# Tuning a minibinder against a MerR-family regulator

The target is a MerR-family DNA-binding transcriptional regulator from Sphingomonadales, possibly just one domain of it.

Target sequence: MAAPGAKASGALRTIGEVSAETGLPHHVLRYWETRFPALKPLTRAGNRRYYRAEDVLLVRRIDALLNREGYTIRGVQQLLLAESKASGDDPLATLRAIRDALAAALAADGR

Starting binder sequence: SEKARKKALRKEIREVEKALSQLKELMERAAARLERGRRREEAGETAGEAGKPERQFVPFLAPLYRIAQKTYAGGQRYLAELKRAAS

Predicted starting complex, target first:
């Protein structure tokens, strides 16, 4: 049974369907769940994992960053953290968070 | 009170201005770093100069820089709102 890319936007997907859509093996997807806090699929009856549409988009993005753009796992973690902070409701806290993230990235580069 | 409100607004303005200034300086450094990396890549110099294997810092920096640009613009809009409210 193929999991075609024709599923409706917003439909939940099993890990097998995500694997078929992205070309990523099950064990990679499970590993990324442990490494990327933003990747938190739903757990339903029978302890089955369901990916929301936004989870699949995040998986595709992580894949591109790691495998096409040359990021490390640590680099992707830092990027996703900065993005989460940038979406907060407190504009001053957001400015400070992004300032600190950029300062840390520049300092790491100058090592 | 109105006096207390305006005092609080002026304090927030100072903090936002400071954060914007600090972020702008870092963004300028990031832009220069990204431009150096781009020029070296175009010249074919990165293999020897980098000396580092596969995990280049420049790719990590570019998406963070783009987020910083968006954040800076939002901060400028917020500052304008605060100044108008405090006037």
């Amino acid at each position: 049974m193929a999991a075609p890319g024709a599923k409706a936007s917003g439909a939940l997907r099993t890990i097998g369907e995500v694997s078929a859509e992205t070309g990523l093996p099950h064990h990679v997807l499970r590993y990324w769940e442990t490494r990327f806090p933003a990747l938190k699929p739903l757990t339903r009856a029978g302890n089955r994992r369901y990916y929301r549409a936004e989870d699949v988009l995040l998986v595709r993005r992580i894949d591109a960053l790691l495998n096409r753009e040359g990021y490390t796992i640590r680099g992707v973690q830092q990027l996703l953290l900065a993005e989460s902070k940038a979406s907060g409701d407190d504009p001053l806290a957001t400015l400070r968070a992004i300032r600190d993230a950029l300062a840390a990235a520049l300092a790491a580069d100058g090592r | 009170s109105e006096k207390a409100r305006k005092k609080a607004l002026r304090k927030e303005i100072r903090e936002v201005e400071k954060a914007l200034s600090q972020l702008k300086e870092l963004m300028e450094r990031a832009a220069a770093r990204l431009e150096r990396g781009r020029r070296r890549e175009e010249a074919g110099e990165t293999a020897g100069e980098a000396g580092k294997p596969e995990r280049q810092f420049v790719p990590f920096l570019a998406p963070l820089y783009r987020i910083a640009q968006k954040t800076y613009a939002g901060g400028q809009r917020y500052l304008a709102e605060l100044k108008r409210a405090a006037s």

All structures and binding outcomes here are computational predictions, and none has been measured.

## Step 1: Leu26 to Val

In terms of predicted binding, changing the binder's Leu26 to Val is neither a gain nor a loss relative to the starting design. Leu26, in helix 1, lies against the target's Arg99, Leu102, Ala103 and Leu106. The shorter valine reaches only Leu102 and Ala103, but binder Ala30 now meets target Leu102 and Leu106, which may compensate. The starting design remains the current lead.

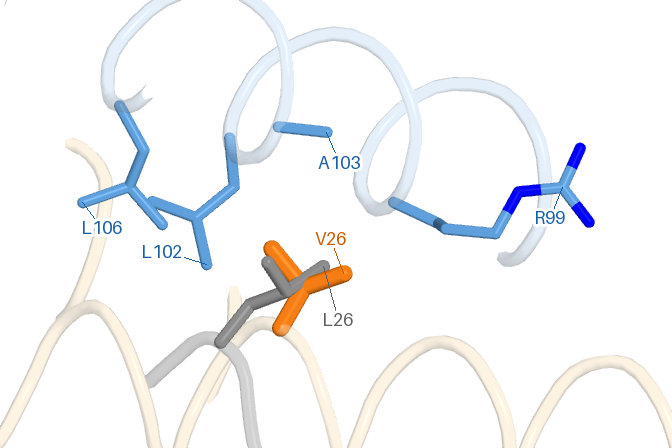
Leu26 to Val beside target Arg99, Leu102, Ala103 and Leu106, with the old side chain gray, the new one orange and target residues blue. Throughout, dashed lines are the polar contacts of just the one model drawn; some don't hold up in repeat predictions, and the text doesn't count them.

## Step 2: Leu26 to Val, Pro59 to Ala, Pro63 to Gly

Combining Leu26 to Val, Pro59 to Ala and Pro63 to Gly gives a predicted gain in binding over the current lead. In helix 2, Ala59 keeps proline's packing and backbone hydrogen bond with target Tyr71, while Gly63 largely gives up contact with target Tyr71 and Leu79. Val26 and Ala30 behave as before, and binder Met27 now reaches target Leu102.

Val26 alone changes little, so at least one proline replacement probably matters, perhaps by letting the helix settle with less strain. All three replacements are carried forward.

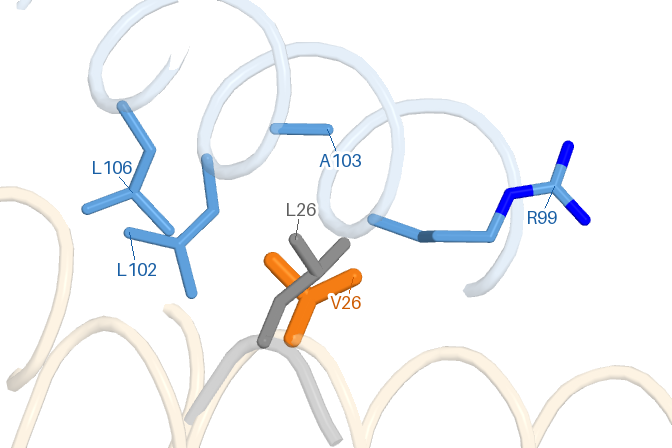
Leu26 to Val with target Arg99, Leu102, Ala103 and Leu106.

## Step 3: Ala30 to Phe, Leu64 to Trp

Ala30 to Phe with Leu64 to Trp is predicted to make binding far weaker than in the current lead. Phe30 adds target Ala105 to alanine's contacts, and Trp64 spreads from target Leu102 to Arg61, Leu79, Glu83 and Ala101. Meanwhile, binder Met27, Arg33 and Phe57 lose packing. The large rings may prop the surfaces apart, though neither can be blamed individually.

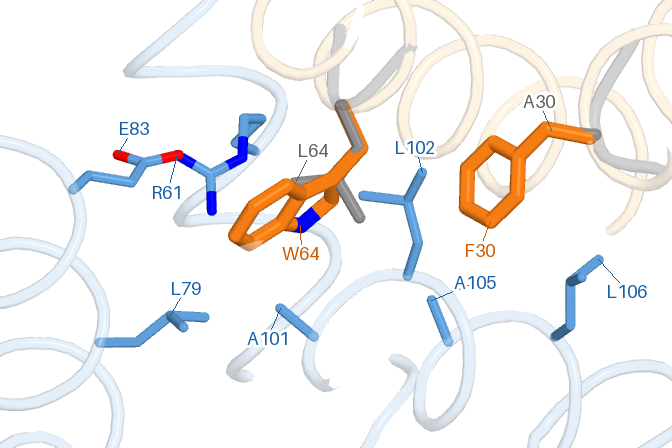
Leu64 to Trp and Ala30 to Phe near target Leu79, Glu83, Leu102 and Leu106, with the old binder laid onto the new pose.

## Step 4: Glu15 to Arg

With Glu15 to Arg, modelled binding is essentially unaffected. Both side chains rest on target Leu92 from helix 1, but the salt bridge to target Arg96 gives way to neighboring positive charges. That looks costly on paper, so the tie suggests this ion pair contributes little. Glu15 stays.

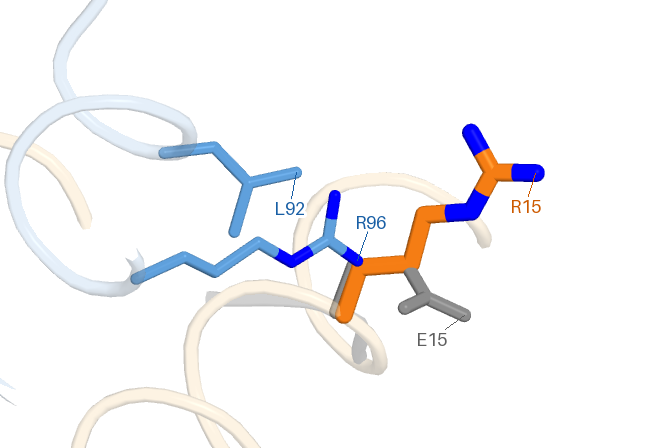
Glu15 to Arg beside target Leu92 and Arg96.

## Step 5: Leu23 to Arg, Phe60 to Ala, Leu64 to Phe

The replacements are Leu23 to Arg, Phe60 to Ala and Leu64 to Phe, and the predicted hold on the target is looser. Arg23 retains target Ile98 and Arg99 and hydrogen-bonds to the Leu95 backbone, but brings charge to a largely nonpolar patch. Ala60 keeps target Tyr71 while losing Gly75, Gln78 and Ala105. Phe64 reaches more of the target than leucine does, which apparently fails to offset the other changes.

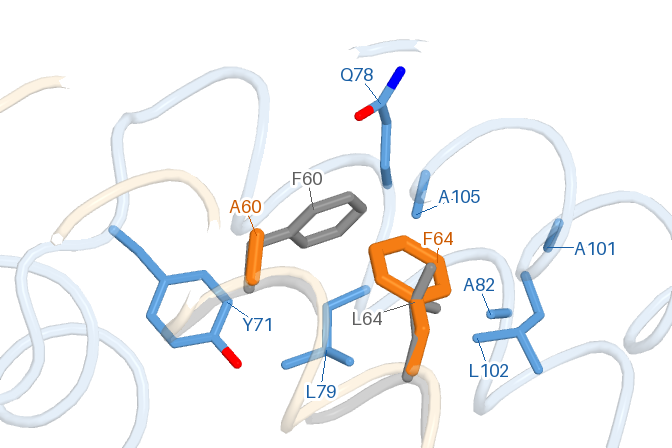
Leu64 to Phe and Phe60 to Ala among target Tyr71, Gln78, Leu79, Leu102 and Ala105.

## Step 6: Gln56 to Thr, Phe60 to Tyr

For predicted binding, Gln56 to Thr with Phe60 to Tyr is a setback from the current lead. Position 56, in helix 2, trades packing against target Thr72 for a hydrogen bond to the Gly70 backbone. Tyr60 keeps target Tyr71, Gly75 and Gln78 and exchanges Ala105 for Leu79. Its hydroxyl finds no partner on the target, a possible cost, though Thr56 could equally be responsible.

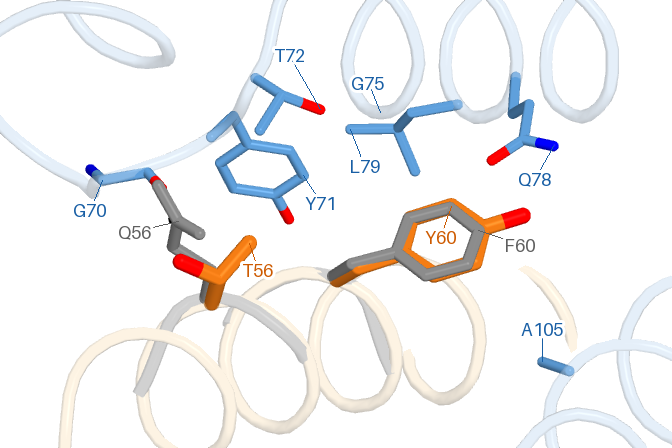
Phe60 to Tyr and Gln56 to Thr near target Gly70, Tyr71, Thr72, Gln78 and Leu79.

## Step 7: Tyr78 to Ala

The Tyr78 to Ala variant comes out ahead of the current lead in computed binding. This position, late in helix 2, touches target Pro91 with either side chain, so the contacts do not explain the gain. Ala78 is carried forward.

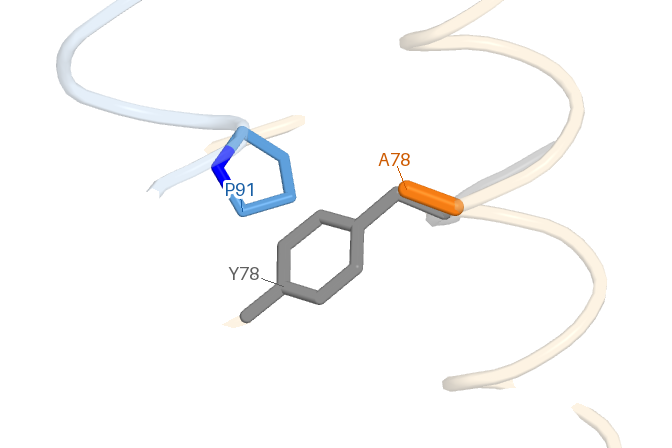
Tyr78 to Ala beside target Pro91.

## Step 8: Phe57 to Asn, Leu61 to Tyr

Phe57 to Asn with Leu61 to Tyr is expected to weaken binding. In helix 2, Asn57 swaps the ring's packing against target Ala105 and Asp109 for a hydrogen bond to Asp109. Where leucine simply rests on target Leu106, Tyr61 hydrogen-bonds to the backbone of Ala105 and Leu106. However, binder Met27 loses target Leu102, and binder Ala30 and Arg33 lose target Leu106. New hydrogen bonds must compete with water and may not repay that lost packing.

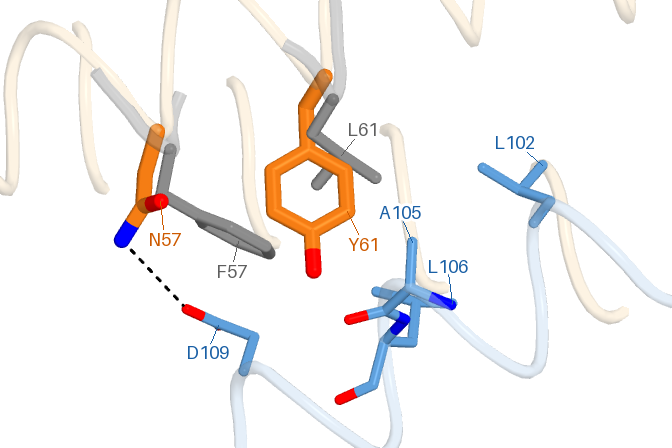
Leu61 to Tyr and Phe57 to Asn with target Leu102, Ala105, Leu106 and Asp109.

## Step 9: Val26 to Tyr, Phe57 to Lys, Thr71 to Ile

Under Val26 to Tyr, Phe57 to Lys and Thr71 to Ile, predicted binding is much worse. Tyr26 extends to target Arg99 and Leu106, and Ile71, in helix 2, adds target Ala86. Lys57 loses target Ala105 and only grazes Asp109, despite their opposite charges. Binder Met27 and Ala30 also come away from target Leu102, so crowding by tyrosine and loss of the ring at 57 are both plausible causes.

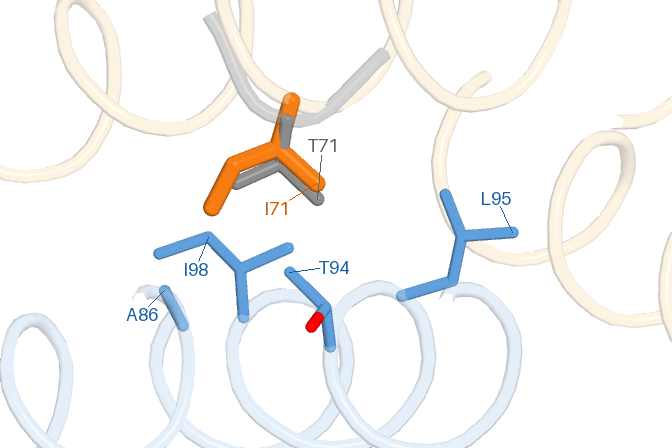
Thr71 to Ile with target Ala86, Thr94, Leu95 and Ile98.

## Step 10: Phe60 to Ile, Gly63 to Val, Leu64 to Thr

Phe60 to Ile, Gly63 to Val and Leu64 to Thr together loosen the modelled grip. Ile60 gains a backbone hydrogen bond to target Tyr71 but loses Gly75, Gln78 and Ala105. Val63 meets target Leu79, and the polar Thr64 touches target Ala101 as well as Leu102. All three newcomers are beta-branched, which helices generally disfavor, so backbone strain may compound the lost packing.

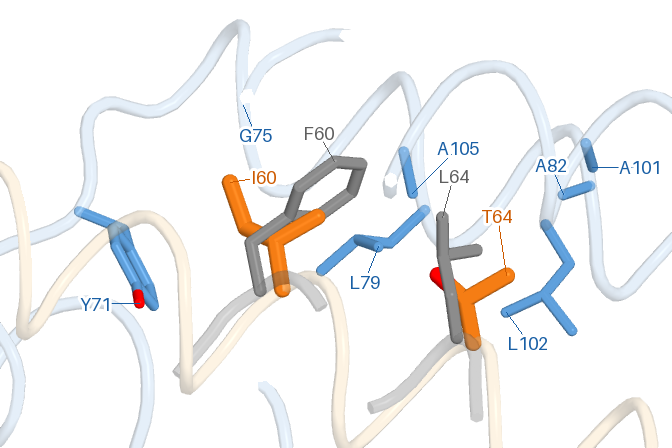
Phe60 to Ile and Leu64 to Thr near target Tyr71, Gly75, Ala101, Leu102 and Ala105.

## Step 11: Thr46 to Gly, Gln56 to Arg, Gly63 to Arg

In predicted binding, the combination of Thr46 to Gly, Gln56 to Arg and Gly63 to Arg falls behind the current lead. Loop position 46 has no lasting target contact either way. Arg56 moves from target Thr72 to Gly70, bonding to its backbone. Arg63 hydrogen-bonds to target Tyr71 but sits near target Arg61, while binder Ala59 and Ile67 lose packing on target Tyr71 and Leu79, respectively. Bulk and charge repulsion at 63 may both contribute.

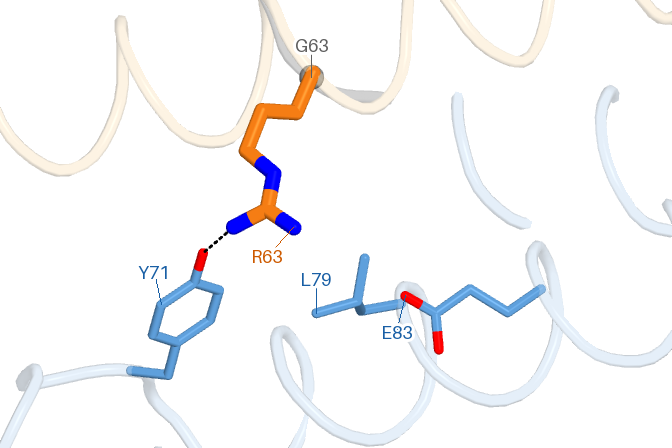
Gly63 to Arg near target Tyr71, Leu79 and Glu83, with the old binder laid onto the new pose.

## Step 12: Leu20 to Lys, Phe60 to Leu

For Leu20 to Lys with Phe60 to Leu, the computed result is a gain in binding over the current lead. Lys20, in helix 1, keeps little of leucine's contact with target Leu95. Leu60 loses target Ala105 but, unlike alanine or isoleucine, still covers Tyr71, Gly75 and Gln78. Binder Leu64 shifts from target Leu102 to Leu79. Helix 2 may sit more comfortably this way, although the two replacements are not tested separately. Both are carried forward.

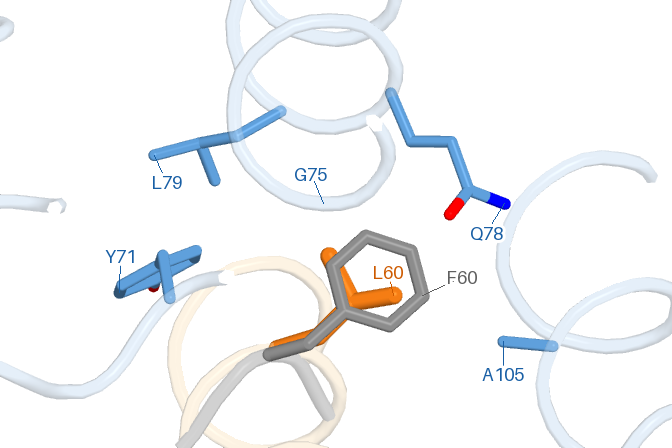
Phe60 to Leu with target Tyr71, Gly75, Gln78, Leu79 and Ala105.

## Step 13: Ala30 to Glu

Ala30 to Glu is predicted to leave the binder far less able to bind. Alanine fits against target Leu102 and Leu106, whereas the glutamate variant cannot be placed reliably on the target, so its contacts are unknown. A larger, charged side chain probably suits these leucines poorly.

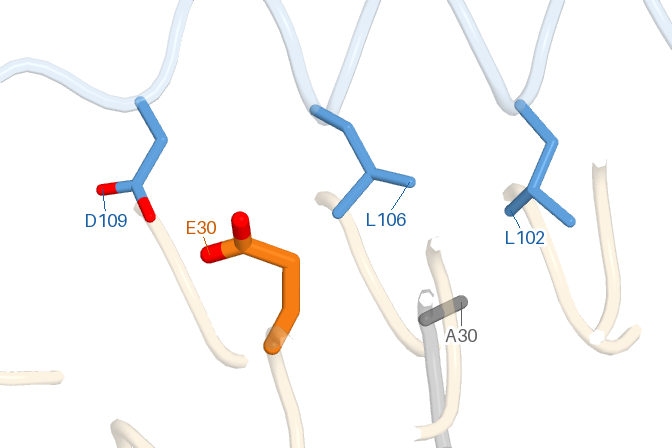
Ala30 to Glu near target Leu102, Leu106 and Asp109, with the variant laid onto the earlier design's pose.

## Step 14: Arg29 to Phe

With Arg29 to Phe, expected binding is about the same. Arginine leans on target Leu106 from helix 1, while the phenyl ring only brushes it. That contact seems dispensable, and a greasier residue brings no evident benefit. Arg29 stays.

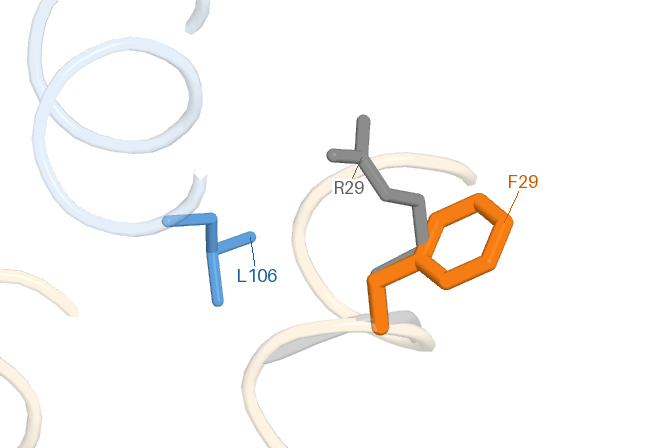
Arg29 to Phe beside target Leu106.

## Step 15: Ala78 to Tyr

Changing Ala78 to Tyr leaves the predicted hold neither tighter nor looser. Either residue again touches target Pro91. This undoes step 7 without a matching loss, so alanine's advantage may be fragile or depend on the rest of the sequence. Ala78 stays.

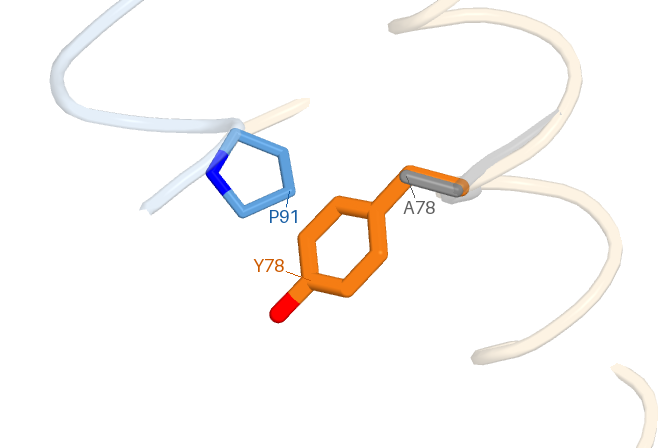
Ala78 to Tyr beside target Pro91.

## Step 16: Ser21 to Ala, Phe57 to Tyr

In terms of modelled binding, Ser21 to Ala with Phe57 to Tyr is level with the current lead. Position 21, in helix 1, makes no consistent target contact in either form. Tyr57 preserves the packing against target Ala105 and Asp109 and adds a hydrogen bond to the Ala105 backbone, with no apparent payoff. Neither replacement is kept.

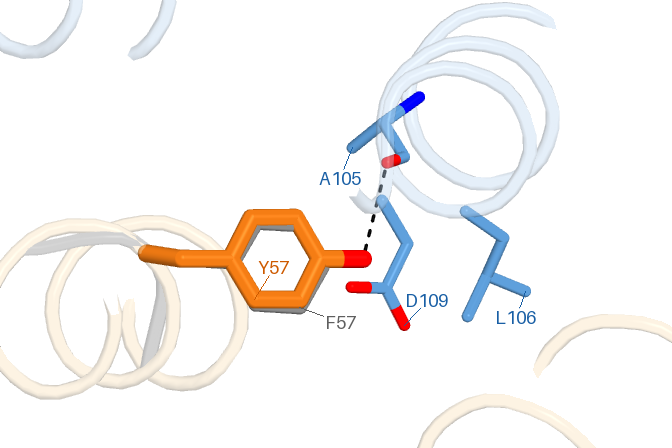
Phe57 to Tyr with target Ala105, Leu106 and Asp109.

## Step 17: Leu23 to Gln, Phe57 to Val

The variant with Leu23 to Gln and Phe57 to Val roughly ties the current lead in predicted binding. Neutral Gln23 keeps leucine's contacts with target Ile98 and Arg99, while Val57 retains only target Asp109. Binder Leu61 picks up target Ala105, and binder Leu64 reaches target Leu102 as Met27 lets go of it, so the packing may simply be redistributed. The current lead is unchanged.

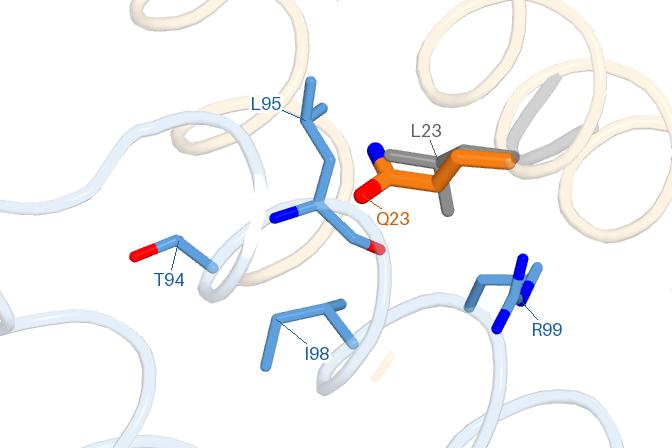
Leu23 to Gln with target Thr94, Leu95, Ile98 and Arg99.

## Step 18: Leu23 to Arg, Phe57 to Asn, Leu64 to Val

Leu23 to Arg, Phe57 to Asn and Leu64 to Val are together expected to reduce affinity. Arg23 only skims target Ile98 and Arg99, Asn57 loses target Ala105, and Val64 leaves target Leu79 for Ala101 and Leu102. Binder Thr71 loses target Leu95 and Ile98, just as in step 5. Both steps put arginine at 23 and replace Leu64, so either could be disturbing that patch.

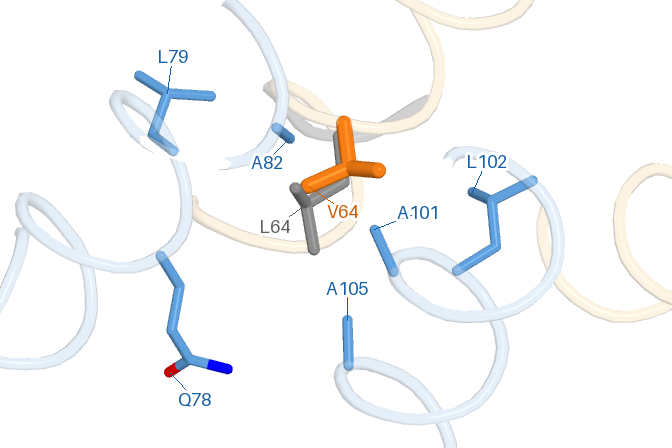
Leu64 to Val near target Leu79, Ala82, Ala101 and Leu102.

## Step 19: Ile67 to Trp

Under Ile67 to Trp, computed binding is far worse. Isoleucine, in helix 2, nestles among target Leu79, Ala82, Glu83 and Ile98, and tryptophan keeps these while adding Ala86. Yet binder Met27 and Ala30 lose target Leu102, and binder Leu60 loses target Gln78. The indole probably acts as a wedge, gaining local contact at the expense of the wider fit. Ile67 stays.

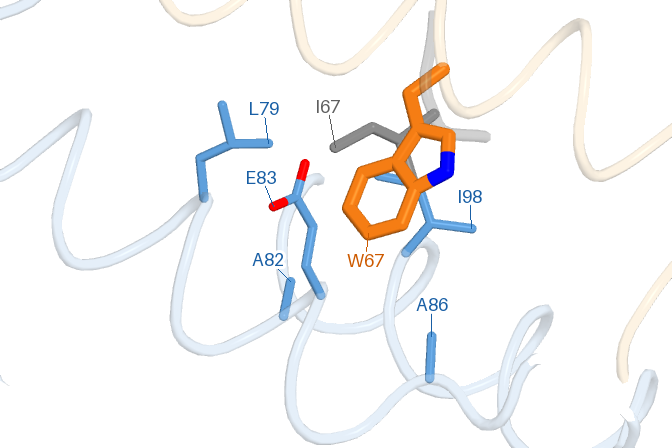
Ile67 to Trp with target Leu79, Ala82, Glu83, Ala86 and Ile98.

## The resulting design

The best design is the one from step 12, predicted to bind far better than the start. It carries Leu20 to Lys, Leu26 to Val, Pro59 to Ala, Phe60 to Leu, Pro63 to Gly and Tyr78 to Ala.

Final binder sequence: SEKARKKALRKEIREVEKAKSQLKEVMERAAARLERGRRREEAGETAGEAGKPERQFVALLAGLYRIAQKTYAGGQRALAELKRAAS

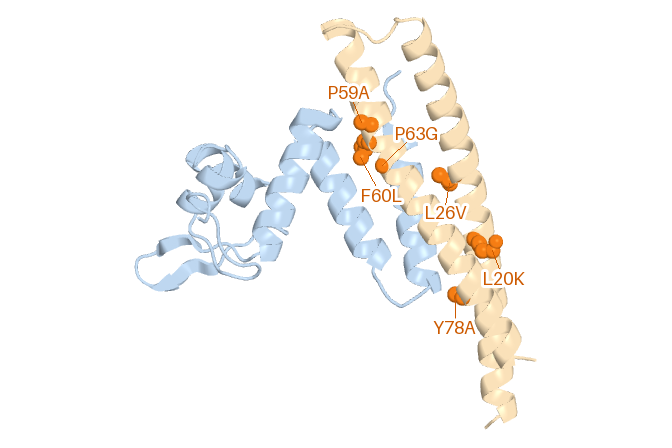
The whole final complex, with the target pale blue, the binder pale orange and side chains that differ from the start as orange spheres.

## What this target wants from a binder

The predictions favor compact, mostly nonpolar side chains along the target's stripe of Leu92, Leu95, Ile98, Leu102 and Leu106. Binder helix 1 covers it with Val16, Ala19, Leu23, Val26, Met27 and Ala30. Position 30 appears to need a small nonpolar residue, while 23 seems to accept leucine or neutral glutamine.

On helix 2, the favored arrangement has Ala59 and Leu60 against target Tyr71, glycine at 63, and medium-sized aliphatic residues at 64 and 67 against target Leu79. Binder Leu61 and Thr71 add to the coverage of the stripe. Position 57 tolerates phenylalanine, tyrosine or valine, and positions 15 and 29 look forgiving.

The clearest things to avoid are glutamate at 30 and tryptophan at 67, each tested alone. Combined replacements also argue, less firmly, against rings at 26, 30 and 64, arginine at 23 or 63, and asparagine or lysine at 57. Overall, the predictions favor keeping both helices seated against the target over adding bulk or hydrogen bonds at a single site.